User: How does a small protein grip an exposed strand where greasy side chains sit among acidic ones, with helices alongside? The target is a VWFA domain-containing protein from Bacteroidota, and the design is a 67-residue minibinder.

Target: MSNSNSKQWSSATPGYIIFLVDQSGSMAEKYAENKNKAEFTSLVINRTINELVNTNSDGEKVKDRVFVSIIGYGGKGGNSVDDVRSDYLSSFADNPLRIEKLKKKVSDGAGGLIEIDEEMPIFIEPLANGLTPMGDALSFAKQLIEGWLQKKPENPAPVIINVSDGMPYSGNNGNELNKALTVAKEIMAFQTTDGNPLIFNAHIGNGVPESMFEDSEAALYDDHAKFLFSISSSIPAAYKAAAGKHGLSVKENSRGFVSNAKPETLIQFINFGSSGGSDRIA

Starting binder: GRRFTMRLRPTLDFRKEEDRFVRFLRDFFAGDPFRRKYKFIIVDPDGREFFGEFDLDTLEFRYRRLN

Here is the predicted structure of the unmutated complex.
Amino acid sequence: MSNSNSKQWSSATPGYIIFLVDQSGSMAEKYAENKNKAEFTSLVINRTINELVNTNSDGEKVKDRVFVSIIGYGGKGGNSVDDVRSDYLSSFADNPLRIEKLKKKVSDGAGGLIEIDEEMPIFIEPLANGLTPMGDALSFAKQLIEGWLQKKPENPAPVIINVSDGMPYSGNNGNELNKALTVAKEIMAFQTTDGNPLIFNAHIGNGVPESMFEDSEAALYDDHAKFLFSISSSIPAAYKAAAGKHGLSVKENSRGFVSNAKPETLIQFINFGSSGGSDRIA
Amino acid sequence: GRRFTMRLRPTLDFRKEEDRFVRFLRDFFAGDPFRRKYKFIIVDPDGREFFGEFDLDTLEFRYRRLN
């Protein structure tokens, strides 16, 4: 049995999640709930970080068991990589960009009322502009991982969650694709005291056909799915249990990716990828 | 952070009617694609504040007084 990706994420040795978010022009395409791909992805990431904050709160303070980086590529500069935000959970909780407030009054079933005040913090805004410099984004994530582990050599292996609707492209003759392939392999080969860093990839699409957690490149439908397979980590044991809790089926040698994800599947995948593995955040 | 607060009005004592309150939580949180475990502040009609935890999968509800 591998000891890979088995260390507890704690305030003493926090885990590290890096979201790589495609902010290219194609992300302006309609996707779900009257939202484009960028808007829906931002919704999912904002709610995912808020859920991490909620689950690490004891009602008085937020425990800093997870450090989170949000890295946009394309987007702001059109063909650049933007460190949108890198913080511990408590900093996210204390410093949202804004708070959207929802108030509801619901019946308690016996003639009384329950007044519900929910604050939905917003940490990132949607952005859809320019190209898809995924190789540069992965290179930047590698630098973040190296710096993190240099300072924290005994911490849990970091996890990258990459969300994109396309292939790497920066206007060059396949240079960005080759960079993405090369750098992803370097990240997944990097040695830590908790195994290798993980890369999980979600491709946003229309679900026809949707492919998830495949264990063989030969079973894949097209070249894009084969690309995702090649840059995705094998799912560690702790994450296999987490997948089950999110309603996802995993094979022994499944790789952590989804091709052509429907909106519901994207949510489930990101919940899975940000879980730290079953019962590992404590 | 009081990001999620439930104010009970005017007659609900959730401690005396815990089974009904758990059913409310189950029904209220049903279908949430992001969360299976919930943490929130409960303010009862007398102004007492509680930290509540609810697990949608097991229907387990726990709470403790804050003030």

Model: It has to pair with the backbone and cover the nonpolar patches while accommodating the charges. Here the binder's first strand runs along target residues L113 to E119, its helix covers the target's V106, I114 and I116, and a loop reaches the target's helices. All structures and outcomes here are computed, not measured.

User: For the first step, is L12Y likely to gain or lose affinity?

Model: Likely neither; predicted affinity holds. In this binder loop, leucine and tyrosine both only graze the target's D108 and I114. The pose shifts, trading contacts elsewhere, and the starting design remains the current lead.

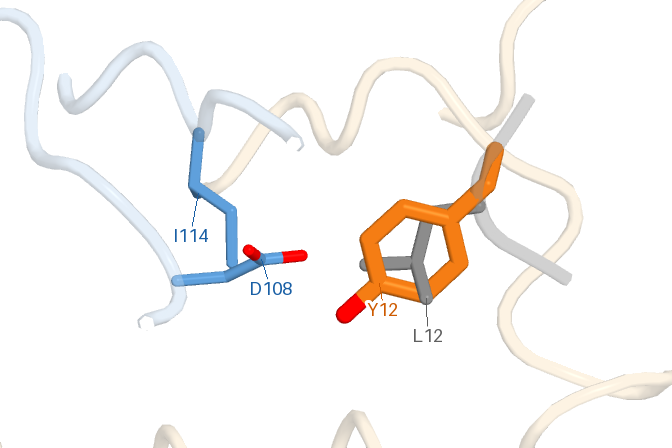
L12Y near target D108 and I114, with the old side chain gray, the new one orange and target residues blue. The close-ups each come from a single predicted structure, whose polar contacts are dashed; the text counts only contacts that most of the models share.

User: Would K37L bind more weakly than the current lead, or more strongly?

Model: More weakly, the predictions say. The lysine, on the binder's second strand, hardly reaches target E51, and leucine just brushes E51 and T55. Losing a positive charge near an acid may matter, but these contacts don't settle it.

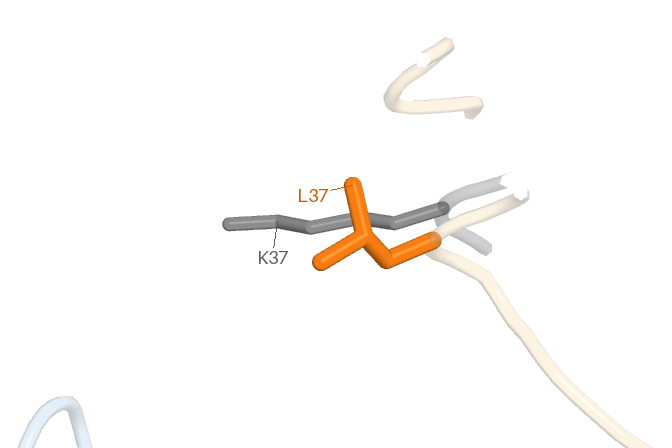
K37L, with no target residue close enough to draw.

User: Does R9Y weaken or strengthen the association?

Model: It is predicted to do neither. The arginine, just past the binder's first strand, pairs its backbone with target L113 and forms a salt bridge to E115. Tyrosine pairs with E115 instead and lies against E115 and D117, as the strand pairing slips by two residues. The change is set aside.

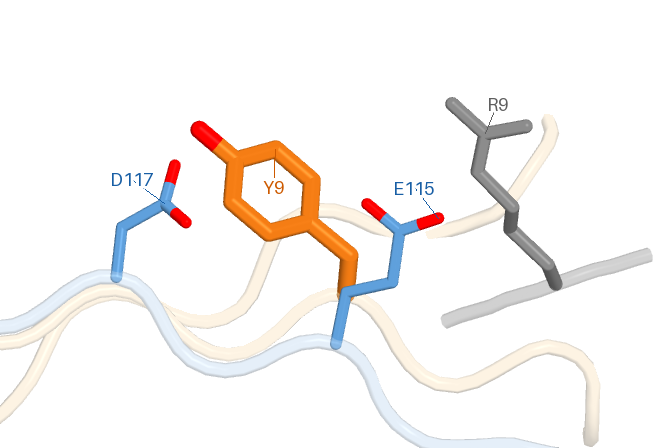
R9Y near target E115 and D117, with the old binder laid onto the new pose.

User: Does R9S reduce affinity?

Model: No, it raises predicted affinity, and this variant becomes the current lead. Serine gives up the salt bridge to target E115 but keeps the pairing with L113, adds a hydrogen bond to that residue's backbone and nestles against G112. Binder T11 also gains contacts with target D108, A110 and G112, so a small side chain may let the two loops settle together.

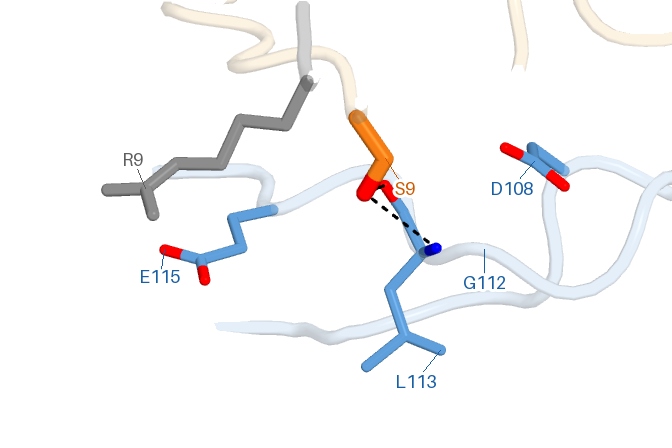
R9S with target D108, G112, L113 and E115.

User: Could F4Y give a tighter hold?

Model: No, a looser hold is expected. On the binder's first strand, phenylalanine rests against target I116 and E118. Tyrosine hydrogen-bonds to E118 but leaves I116, while binder R35 switches its salt bridge from target E118 to E51. The new bond apparently fails to repay the rearrangement.

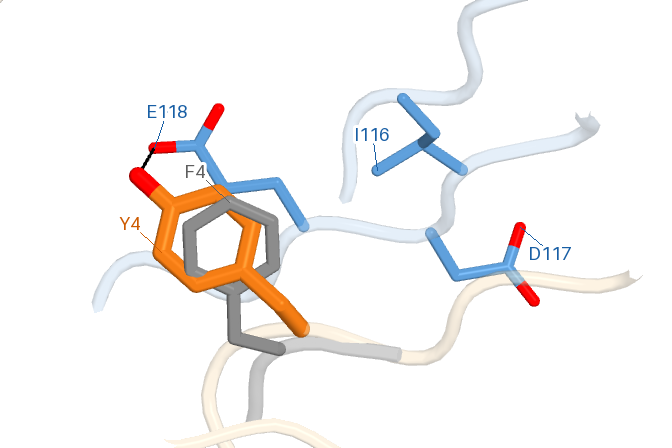
F4Y with target I116, D117 and E118.

User: What would you anticipate from S9T?

Model: A decline in modelled binding, so serine stays. Threonine retains a hydrogen bond to the backbone of target L113, but loses the backbone-to-backbone pairing and the contact with G112. Its branch so near the main chain may suit this loop poorly.

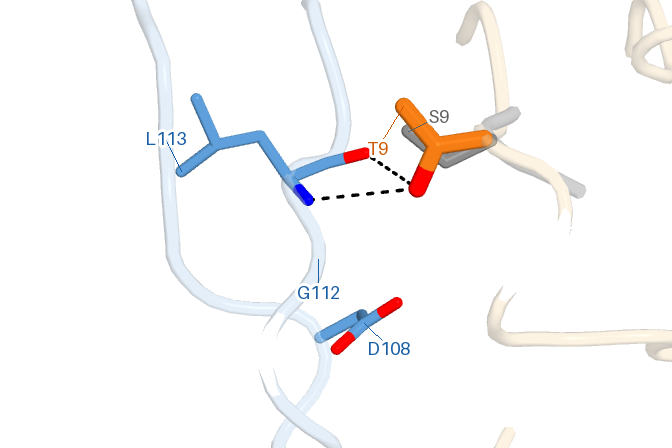
S9T with target D108, G112 and L113.

User: Is M6F likely to gain or lose affinity?

Model: A gain is predicted, and the change joins R9S in the current lead. Methionine on the binder's first strand only skims target I114, E115 and I116, whereas phenylalanine presses against both isoleucines. The rigid ring probably covers this nonpolar patch better, though contacts also shift elsewhere, with binder R2 reaching target R47 and N50.

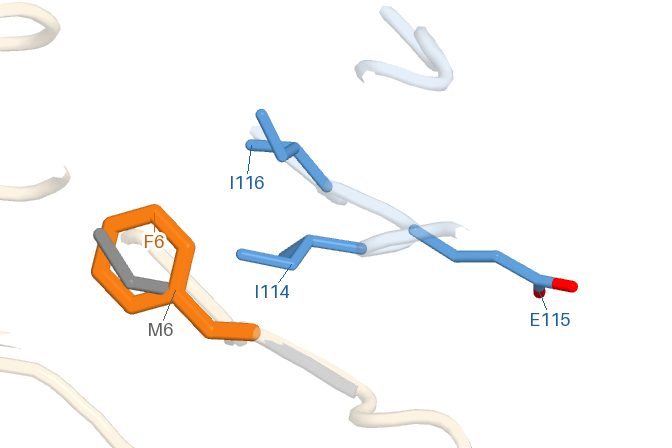
M6F with target I114, E115 and I116.

User: Would R35S bind more weakly or more strongly?

Model: Far more strongly, by prediction, so it is carried into the current lead. In the binder loop facing the target's helices, arginine forms a salt bridge with E51 and a hydrogen bond with T55. Serine simply hydrogen-bonds to E51. The contacts don't explain so large a gain; one possibility is relief from placing a long, positive side chain near target R47.

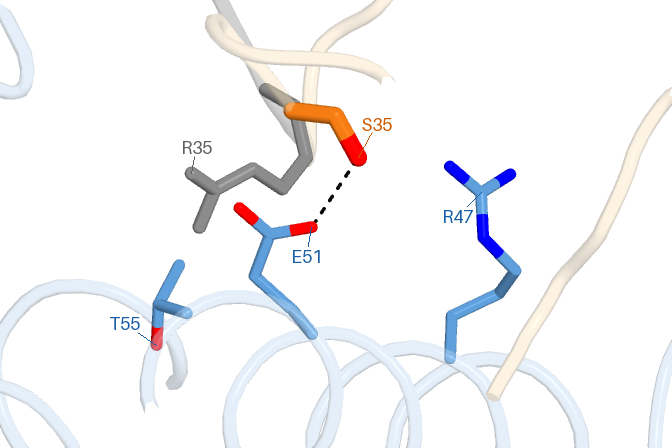
R35S with target R47, E51 and T55.

User: Does L12F weaken or strengthen the association?

Model: Neither, as modelled. The binder's leucine now rests on target D108. Phenylalanine also reaches I114, but binder S9 trades its bonds to target L113 for one to D108. These effects may cancel, and leucine stays.

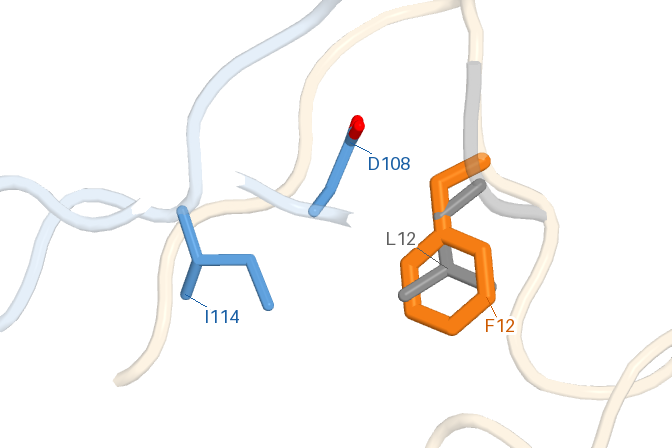
L12F with target D108 and I114.

User: In the next step, does R20Y reduce affinity?

Model: No, computed affinity is about the same. From the binder's helix, arginine hydrogen-bonds to the backbone of target G109. Tyrosine bonds to the backbones of both D108 and G109 and leans on D108, yet earns no place in the current lead.

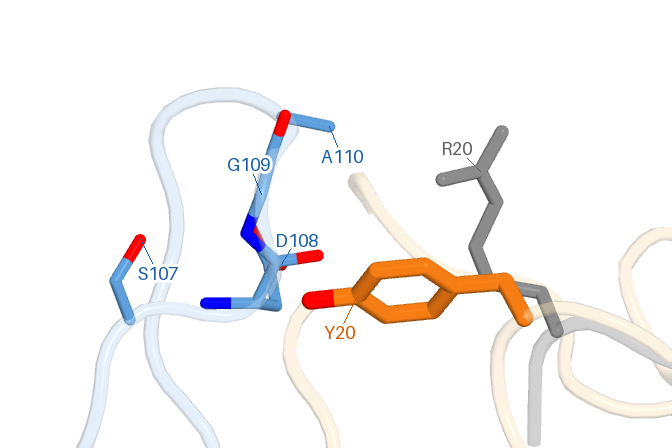
R20Y with target S107, D108, G109 and A110.

User: Could R3H tighten the hold?

Model: No, the predicted hold stays similar, and arginine remains. Either residue pairs the binder's first strand with the backbone of target E119. Histidine adds a hydrogen bond and packing there, but the shared backbone pairing seems to be what counts.

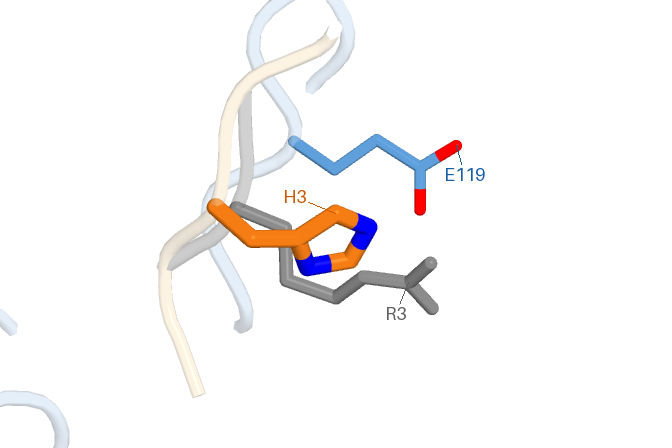
R3H with target E119.

User: What would you expect from R20E?

Model: Essentially no difference in predicted binding, so the current lead stands. Glutamate loses the bond to target G109 and finds no lasting partner. Together with R20Y, this suggests that the position contributes little.

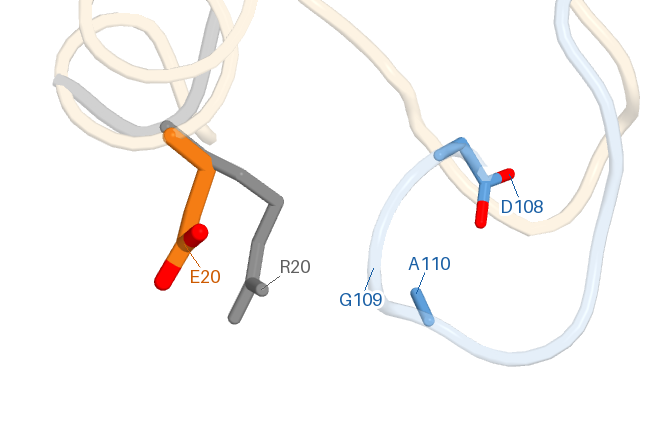
R20E with target D108, G109 and A110.

User: Is L8S likely to gain or lose affinity?

Model: It is expected to lose affinity. Leucine, ending the binder's first strand, sits against target I114, while serine makes no stable contact. Binder S9 also loses its bonds to target L113, so the leucine probably both covers a greasy surface and steadies the neighbouring loop.

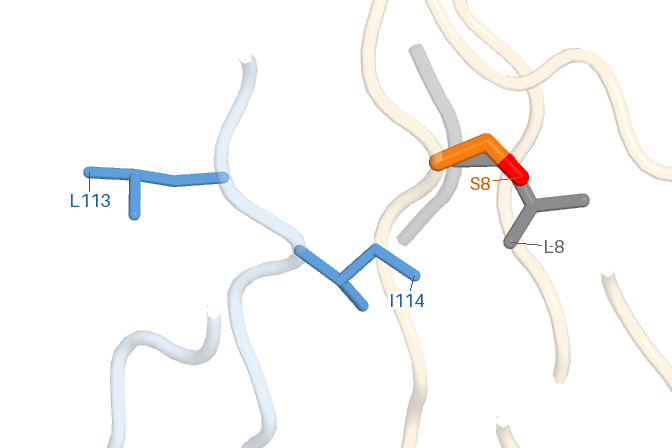
L8S with target L113 and I114.

User: Would F34I bind more weakly or more strongly?

Model: Far more weakly, according to the predictions. This binder loop phenylalanine lies against V44, R47 and I267 on the target's helices. Isoleucine no longer reaches V44, and binder P33 loses its backbone hydrogen bond to target N271. The shorter, branched side chain seems unable to fill the ring's place.

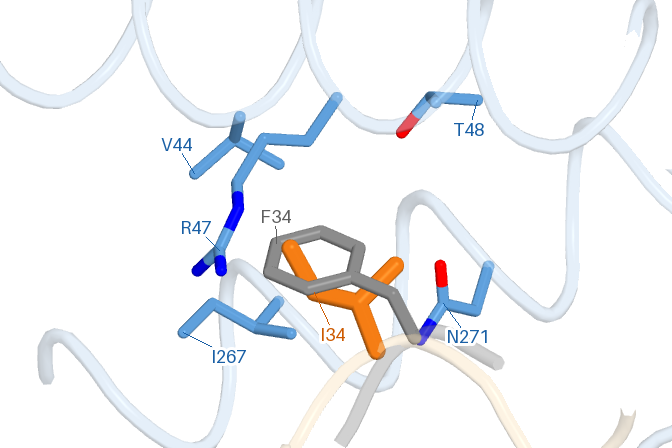
F34I with target V44, R47, T48, I267 and N271.

User: Which design comes out best overall?

Model: The one combining M6F, R9S and R35S, which is predicted to bind far better than the start, with a confidently modelled interface.

Final binder: GRRFTFRLSPTLDFRKEEDRFVRFLRDFFAGDPFSRKYKFIIVDPDGREFFGEFDLDTLEFRYRRLN

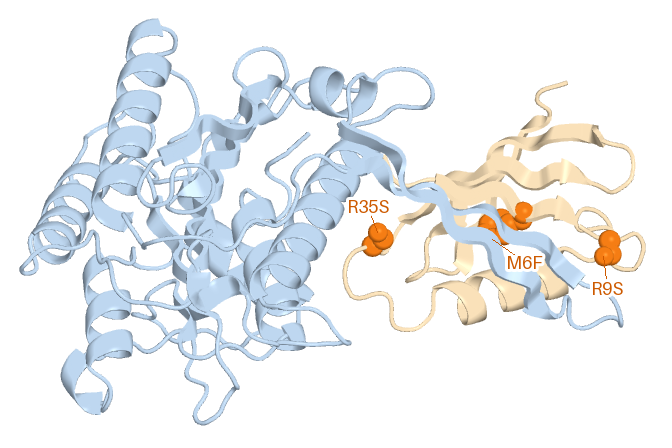
The whole final complex, with the target pale blue, the binder pale orange and side chains that differ from the start as orange spheres.

User: So what does this target want from a binder?

Model: The predictions favor backbone pairing through binder positions 3, 5, 7 and 9, backed by nonpolar side chains: binder F6, L8, F24 and F28 cover the target's I114 and I116. At the target's helices, they favor the ring of binder F34. Small, polar serine does best among the residues tried at binder positions 9 and 35, while positions 3, 12 and 20 tolerate the alternatives tried.

In the binder, the predictions argue against a hydroxyl on F4, threonine at 9 and leucine in place of K37. They also disfavor trading L8 for a small polar residue and, most of all, giving up the reach of F34.